# Sidechain by sidechain: a nanobody against a periplasmic protein

The target is a periplasmic protein, or possibly one domain of it: MHGRLYLIALLLAGPALASEPSRYSYDEAPTDGYMYAVRYKQAKLACESLPDDLEADYAKAMRLTKEANPEFERTFVKGLAADLRWRKPATPEDQHLECDQSQHALRVTVSLARQWFPGAW

The starting binder is a 119-residue nanobody: QVKLQESGGGLVQPGESLTLSCAVSVRISVIISMGWYRQAPGKQREMVASINIFGEIDYLDSVKGRFTVSRDNTKNTVKLQMNSLKPEDTAIYYCNANVAGNGDVRDYWGQGTQVTVSS

Modelled complex:
Amino acid sequence: MHGRLYLIALLLAGPALASEPSRYSYDEAPTDGYMYAVRYKQAKLACESLPDDLEADYAKAMRLTKEANPEFERTFVKGLAADLRWRKPATPEDQHLECDQSQHALRVTVSLARQWFPGAW
Amino acid sequence: QVKLQESGGGLVQPGESLTLSCAVSVRISVIISMGWYRQAPGKQREMVASINIFGEIDYLDSVKGRFTVSRDNTKNTVKLQMNSLKPEDTAIYYCNANVAGNGDVRDYWGQGTQVTVSS
């Protein structure tokens, strides 16, 4: 019982832990699983390959966020299954631009995860 | 569009090691998980090892501590390091990938590679 009361008190202190990532307050909550999946699919569609370090960082960000969010996997599966209605750009130059923009979205997503889980990097 | 190519099987003595490799060729898809299944004569196919998109790894109980699944750090390649091989490990080993396309999710299978451990 007493250890469970400490868990309740730690849940009340949870907002303080969540406030530690407030250095970047543009987004008040961790990116959800749907957006993780959609952004990753978009990048895989637009890019022939992704840098290995970005792949590893994105996978880590997903794992940390999944561990902290009980709804993550359910929404992630929905995002993976979603039809993005993607169309291949007509020129290699446009495809390179879309790939660059898609990689940037992944890097922003990783950066937000670093803010939410600073001790895990 | 998705192709899986296995390599590394063969005939070995008990206690020896083998490394299986599978190159997964995808272009416009997301690999949710990759892994290895095996099927011995007269038995059902069973999962041996898998690694998912979150980096989580799962092993068949009888191979834990002896087999290690890993991803090649430069390509969509999954490897199975098989140490301390036993006659019971004799089977056809299949590479598997679960892949999300733009609007569907499918399993893909290699043709299989034979591993034979002499008794």
């Amino acid at each position: 019982m007493h250890g469970r009361l400490y868990l309740i008190a730690l849940l009340l202190a949870g907002p303080a832990l969540a406030s530690e990532p407030s250095r970047y307050s543009y987004d008040e909550a961790p990116t959800d699983g749907y957006m993780y999946a959609v952004r990753y699919k978009q990048a895989k569609l637009a890019c022939e390959s992704l840098p290995d370090d970005l792949e590893a960082d994105y996978a880590k960000a997903m794992r940390l966020t999944k561990e902290a969010n009980p709804e993550f996997e359910r929404t992630f599966v929905k995002g993976l299954a979603a039809d993005l209605r993607w169309r291949k750009p007509a020129t290699p130059e446009d495809q390179h631009l879309e790939c660059d923009q898609s990689q940037h979205a992944l890097r922003v997503t990783v950066s937000l995860a670093r803010q939410w889980f600073p001790g895990a990097w | 569009q998705v192709k899986l190519q296995e390599s590394g099987g063969g005939l070995v003595q008990p206690g020896e090691s083998l490394t299986l490799s599978c190159a997964v060729s995808v272009r416009i898809s997301v690999i949710i998980s990759m892994g290895w299944y095996r099927q011995a004569p007269g038995k059902q196919r069973e999962m041996v090892a898998s690694i998912n998109i979150f980096g989580e790894i799962d092993y068949l109980d009888s191979v834990k501590g002896r087999f290690t699944v890993s991803r090649d750090n430069t390509k969509n390649t999954v490897k199975l390091q098989m140490n301390s091989l036993k006659p019971e490990d004799t089977a056809i080993y299949y590479c598997n990938a679960n892949v999300a396309g733009n609007g569907d999710v499918r399993d893909y299978w290699g043709q299989g590679t034979q591993v034979t451990v002499s008794s």

Residues are numbered sequentially along each chain, without an antibody numbering scheme. Every structure and every change in binding described here is predicted, not measured.

The site is mostly helical, with an adjoining loop. In the binder's CDR1, Ile28, Val30 and Ile32 meet the target around Tyr40, Leu45 and Leu80. In CDR2, Ile53 and Phe54 lie against target Met62 and Phe76, while Glu56 forms a salt bridge with target Lys66. CDR3 reaches target Lys41, Leu80 and Leu84. Each mutant is made from, and compared with, the working design, meaning the best sequence so far.

## I28R

Binder Ile28 rests against target Leu45. Replacing it with arginine is predicted to strengthen binding greatly, and the mutant becomes the working design.

Arg28 keeps that contact, hydrogen-bonds to the Leu45 backbone, touches target Trp86 and forms a salt bridge with target Glu48. A long chain with a polar tip probably suits this mixed surface well enough to offset the nearby positive charge of target Lys88.

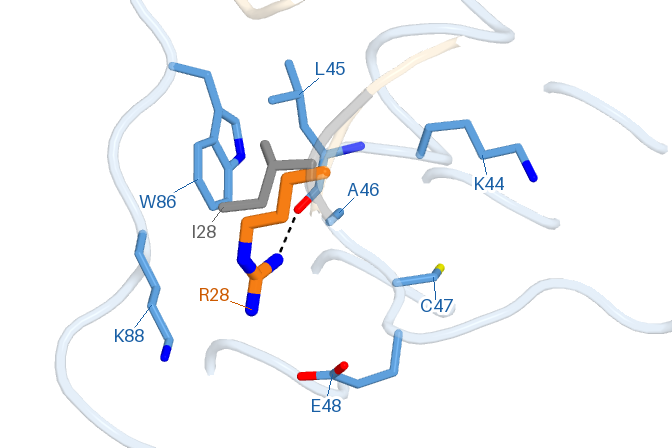
I28R near target Leu45, Glu48 and Trp86, with the old side chain gray, the new one orange and target residues blue. Dashes in these pictures mark polar contacts in a single prediction; the description keeps to bonds found in a majority of the models.

## V30D

Binder Val30, which sits among target Tyr40, Lys41, Lys44 and Leu80, becomes aspartate. The substitution is predicted to be severely damaging.

The mutant has no reliably modelled position on the target. Nearby lysines might seem to invite an acid, but valine may be using their hydrocarbon stems, where burying a charge would be costly.

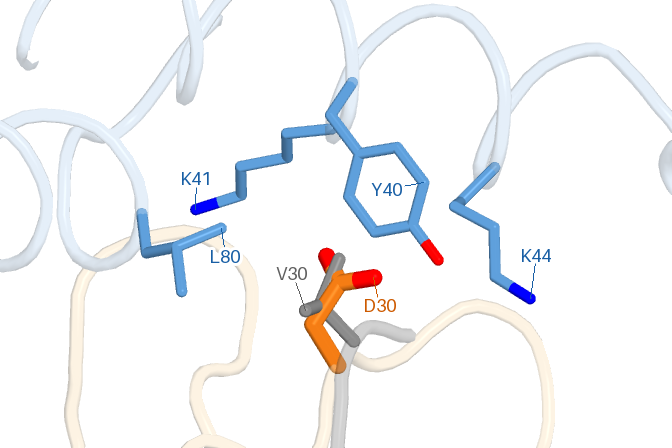
V30D beside target Tyr40, Lys41, Lys44 and Leu80.

## F54E + A100K

Binder Phe54 contacts target Met62, Lys66, Phe72, Glu73 and Phe76, and binder Ala100 touches target Leu80. With glutamate and lysine in their places, the mutant is far inferior by the score.

No dependable complex emerges. Both substitutions bring charge to largely nonpolar contacts, so either could be responsible.

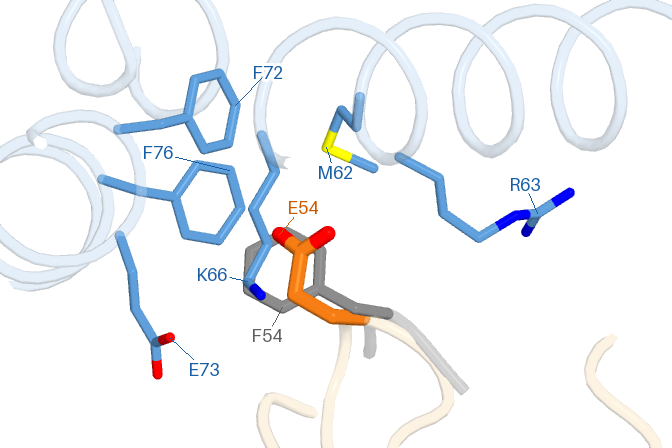
F54E laid onto the working design's pose, near target Met62, Lys66, Phe72 and Phe76.

## F54L + N102L

Leucine replaces both binder Phe54, in its aromatic patch, and binder Asn102, a CDR3 residue that touches target Leu45 and hydrogen-bonds with target Lys41, Leu84 and Trp86. The pair is predicted to weaken binding sharply.

Leu54 reaches the same neighbours as phenylalanine. Leu102 lies against target Leu45 and Trp86 but makes no hydrogen bonds, and CDR1 contacts shift too. The lost bonds are a plausible cost, although this mutant cannot separate the substitutions.

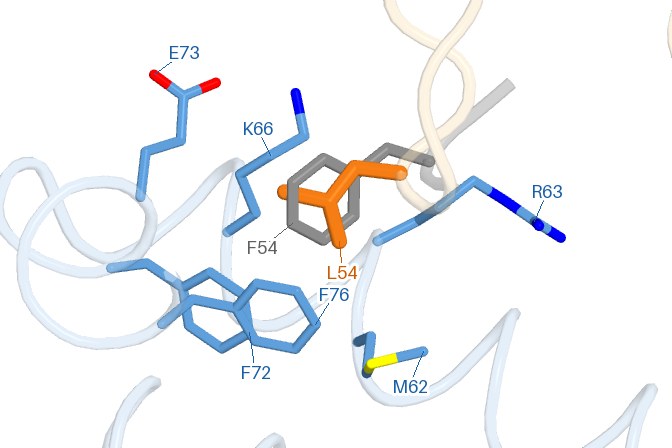
F54L among target Met62, Lys66, Phe72 and Phe76.

## R27K + G103Q

Binder Arg27, in CDR1, only grazes target Glu48, and binder Gly103, in CDR3, brushes target Lys41 and Ala81 through Asp83. Changing them to lysine and glutamine is predicted to be advantageous, and both are carried forward.

Lys27 has no persistent partner, while Gln103 settles against target Asp83. Next door, binder Asn102 now bonds backbone to backbone with target Leu84, bonds to the backbone of target Arg85 and leans on target Trp86. A better-seated CDR3 could explain the gain, but the credit belongs to the pair.

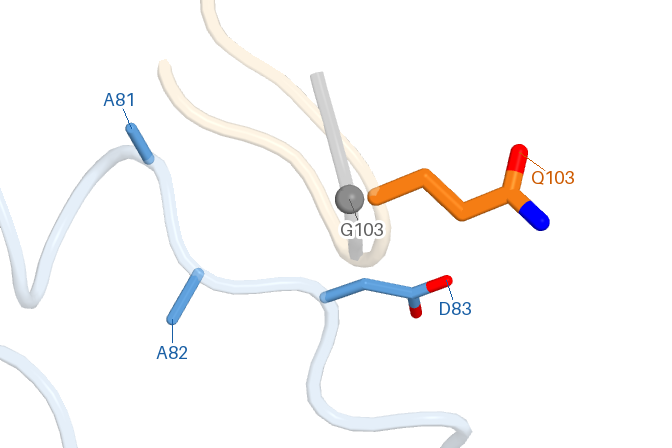
G103Q alongside target Ala81, Ala82 and Asp83.

## F54L

Binder Phe54, currently against target Met62, Lys66, Phe72 and Phe76, changes to leucine with no accompanying substitution. The result is inferior by the score.

Leu54 stays in the patch but trades target Met62 for Glu73, and binder Val105 loses contact with target Leu80. Hydrophobicity alone seems insufficient: a flat ring probably fits better beside the target's phenylalanines.

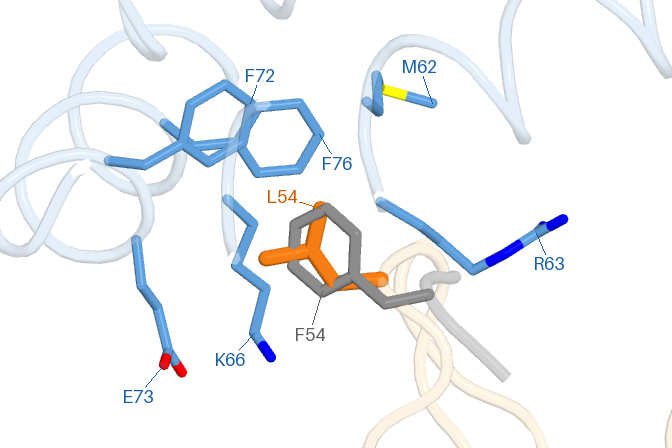
F54L with target Met62, Phe72, Glu73 and Phe76.

## R28H

In the working design, binder Arg28 bonds to the backbone of target Leu45 and touches Leu45 and Trp86, though its salt bridge no longer appears. Histidine here is predicted to weaken binding.

His28 preserves the hydrogen bond and the Leu45 contact but misses Trp86. CDR3 also loses interactions with target Arg85 and Leu80. Histidine may offer suitable polarity with too little reach.

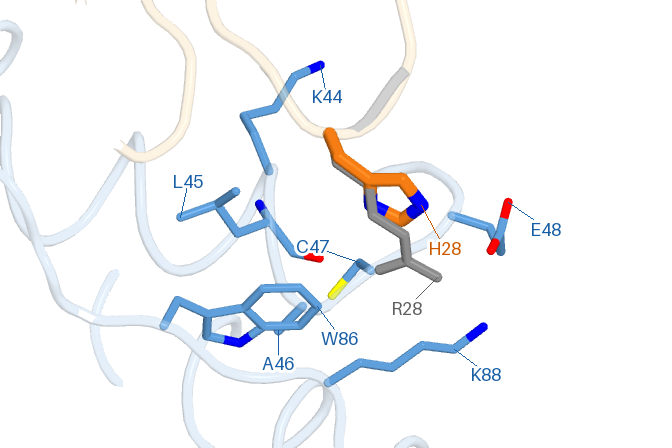
R28H near target Leu45, Glu48 and Trp86.

## F54Y + A100L

Tyrosine replaces binder Phe54, beside target Met62 and Phe76, and leucine replaces binder Ala100, beside target Leu80. Together they are predicted to be highly damaging.

The binder cannot be placed with any certainty. Each substitution adds bulk, so crowding at either position is possible, but there are no trustworthy contacts to confirm it.

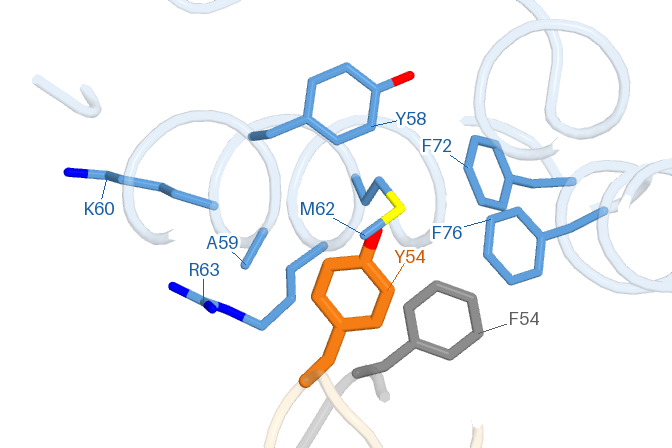
F54Y superimposed on the working design's pose, near target Met62, Arg63, Phe72 and Phe76.

## N102L

Binder Asn102 hydrogen-bonds with target Lys41 and the backbone of target Leu84, Arg85 and Trp86. Substituting leucine at this position alone is predicted to be damaging.

Leu102 retains the backbone bond to Leu84 and touches target Leu45, Leu84 and Arg85, but the other bonds disappear. The target loop's exposed backbone probably favors an amide, whose hydrogen bonding a hydrocarbon cannot replace.

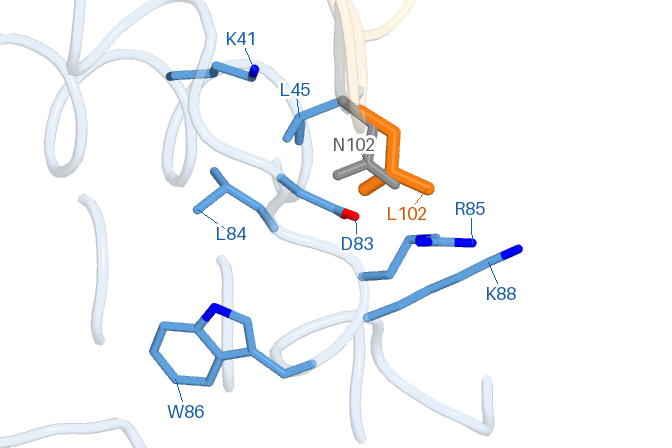
N102L beside target Lys41, Leu84, Arg85 and Trp86.

## R28I + N102E

Binder Arg28 and Asn102 both touch target Leu45 and Trp86 and bond to the target's backbone. Returning the first to isoleucine and making the second glutamate gives a mutant that is greatly inferior by the score.

Its binding arrangement is unresolved. The reversion undoes an earlier gain, and glutamate's side chain cannot donate hydrogen bonds as asparagine's does, so both may contribute.

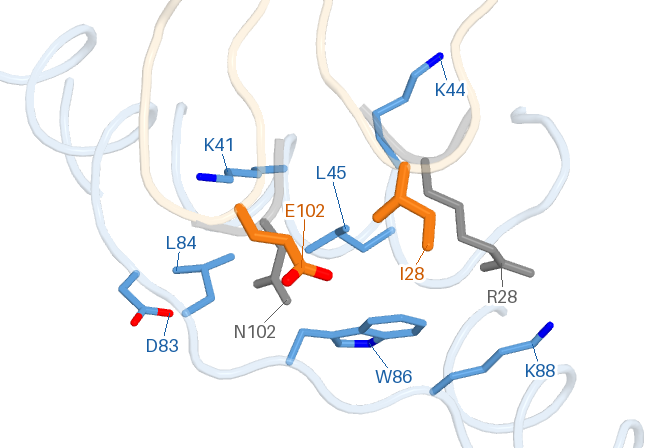
R28I + N102E around target Lys41, Leu45, Leu84 and Trp86.

## F54W + G101A

Binder Phe54, in the patch around target Met62 and Phe72, grows to tryptophan, while binder Gly101, whose backbone bonds to target Lys41, becomes alanine. This combination is predicted to weaken binding.

Ala101 keeps the bond. Trp54 gains target Arg63 and Glu73 but leaves Met62. The larger ring may fit less well, or the added methyl may strain CDR3.

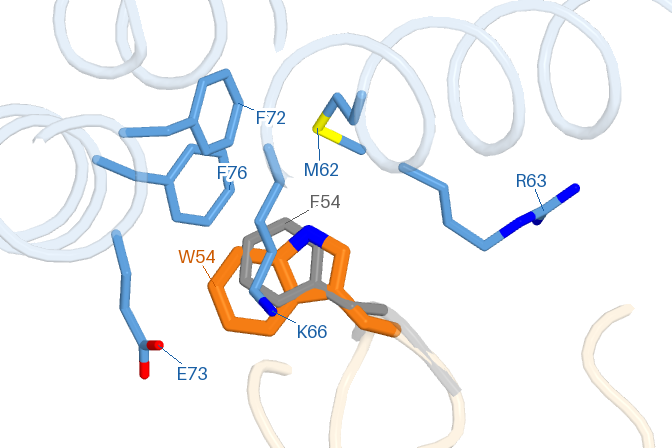
F54W among target Met62, Arg63, Phe72 and Glu73.

## R28F

Phenylalanine takes the place of binder Arg28, which spans target Leu45 and Trp86. The predicted damage to binding is large.

Phe28 touches only Leu45 and makes no hydrogen bond. Histidine kept that bond and fared less badly, which suggests that a polar group matters here.

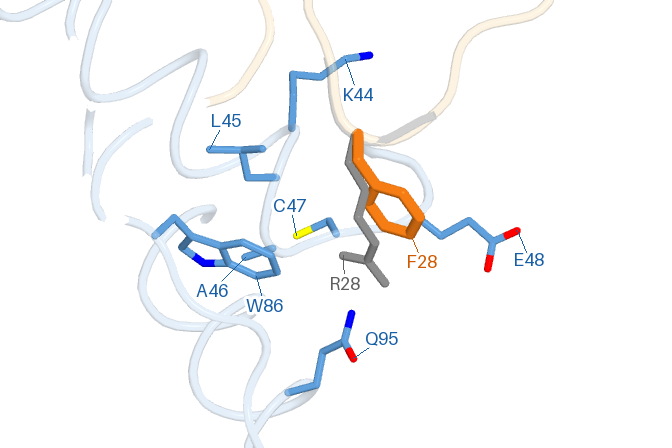
R28F near target Leu45, Glu48 and Trp86.

## I32V

Binder Ile32, in CDR1, contacts target Leu80, and valine shortens it by one carbon. The mutant is superior by the score and becomes the working design.

Val32 still meets Leu80, while binder Arg28 slips away from target Trp86. These contacts do not explain the improvement.

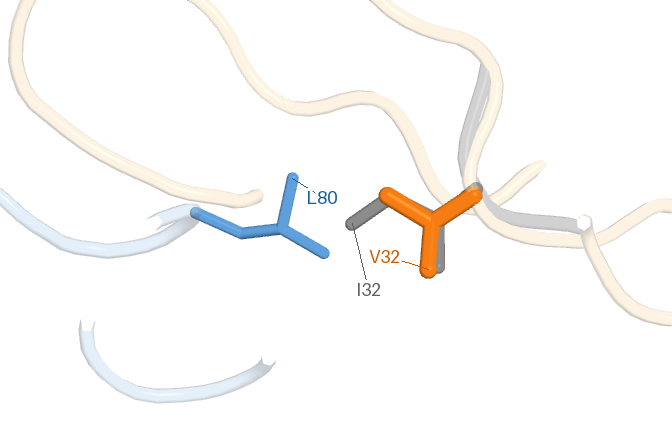
I32V next to target Leu80.

## G101L + V105I

In CDR3, binder Gly101 bonds through its backbone to target Lys41, and binder Val105 rests on target Leu80 and Ala81. Leucine and isoleucine, respectively, are predicted to be damaging as a pair.

Leu101 finds no lasting contact, and Ile105 keeps only Leu80. Binder Asn102 loses bonds to target Leu84 and Arg85, although some contacts appear outside CDR3. Extra bulk at either position may unseat the loop.

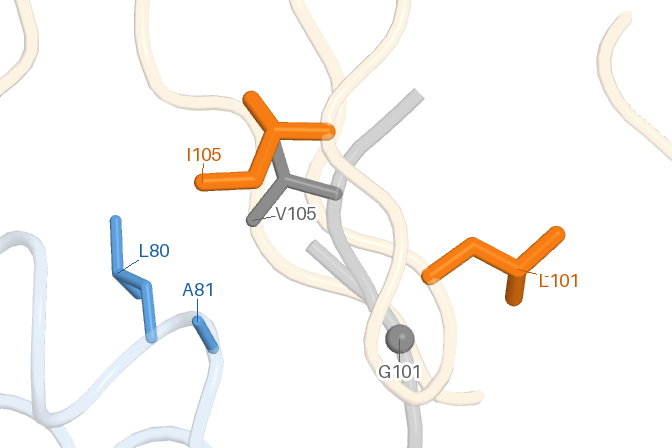
G101L + V105I, with target Leu80 and Ala81.

## Q103G + V105I

Binder Gln103, against target Asp83, reverts to glycine, and binder Val105, against target Leu80 and Ala81, becomes isoleucine. Binding is predicted to weaken.

Ile105 keeps valine's partners, but Gly103 only skims the surface, and binder Asn102 loses its bonds to target Arg85 and Trp86. This fits the idea that glutamine helps position its neighbour, though an effect of V105I cannot be excluded.

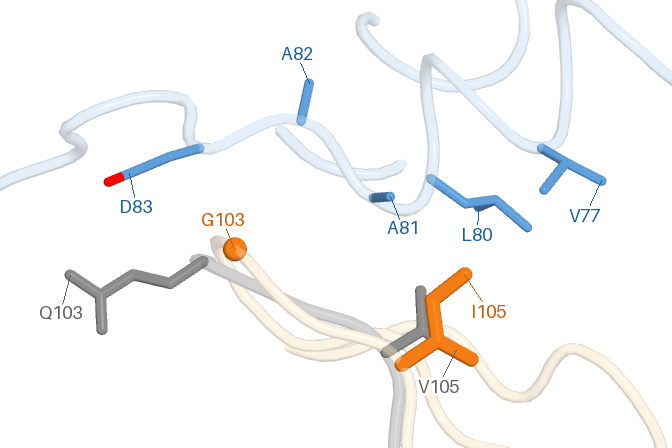
Q103G + V105I beside target Leu80, Ala81 and Asp83.

## R28P

Binder Arg28, still touching target Leu45 and bonding to its backbone, is exchanged for proline. The mutant is far inferior by the score.

Pro28 keeps the contact without the bond, and binder Asn102 loses its bond to target Lys41. Like isoleucine and phenylalanine, proline lacks a side-chain donor, and its rigid ring may also distort CDR1.

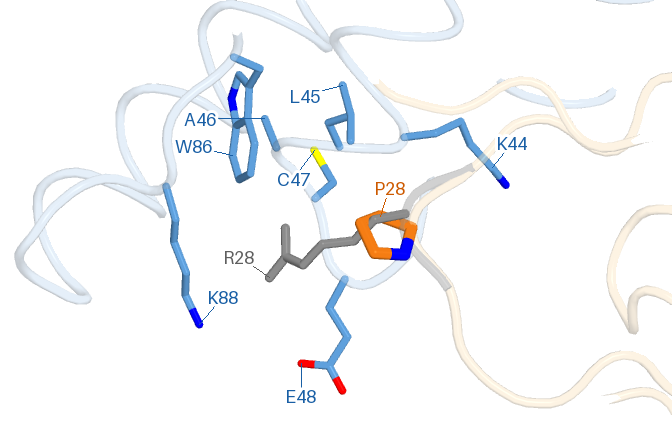
R28P near target Lys44, Leu45 and Ala46.

## The design with R27K + I28R + I32V + G103Q

The best design overall is: QVKLQESGGGLVQPGESLTLSCAVSVKRSVIVSMGWYRQAPGKQREMVASINIFGEIDYLDSVKGRFTVSRDNTKNTVKLQMNSLKPEDTAIYYCNANVAGNQDVRDYWGQGTQVTVSS

It is predicted to bind far more strongly than the starting nanobody, and its interface is modelled with confidence.

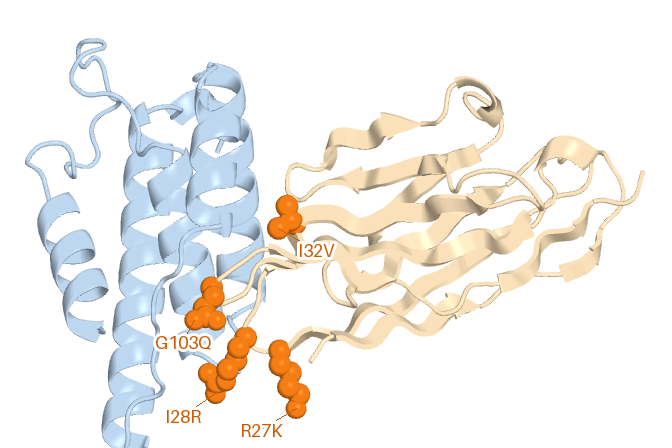
The whole final complex, with the target pale blue, the binder pale orange and the side chains of R27K + I28R + I32V + G103Q as orange spheres.

## What this target wants

The predictions favor closely fitted nonpolar side chains against the target's helices. Binder Val30 lies by target Tyr40, binder Ile53 and Phe54 cover target Met62 and Phe76, and binder Val32, Ala100 and Val105 gather around target Leu80. Phenylalanine is preferred to leucine at position 54, and valine to isoleucine at 32.

Around that core, they favor side chains that hydrogen-bond to the target's backbone: binder Arg28 for target Leu45, and binder Asn102 for the target loop from Leu84 to Trp86. Binder Gly101 and Gln103 are worth keeping, though their evidence comes only from paired substitutions. The salt bridge from binder Glu56 to target Lys66 persists but is untested.

The predictions argue against an acid at binder position 30 and nonpolar replacements at 28 or 102. Less directly, the paired mutants discourage charge at 54 or 100 and added bulk at 54, 100, 101 or 105.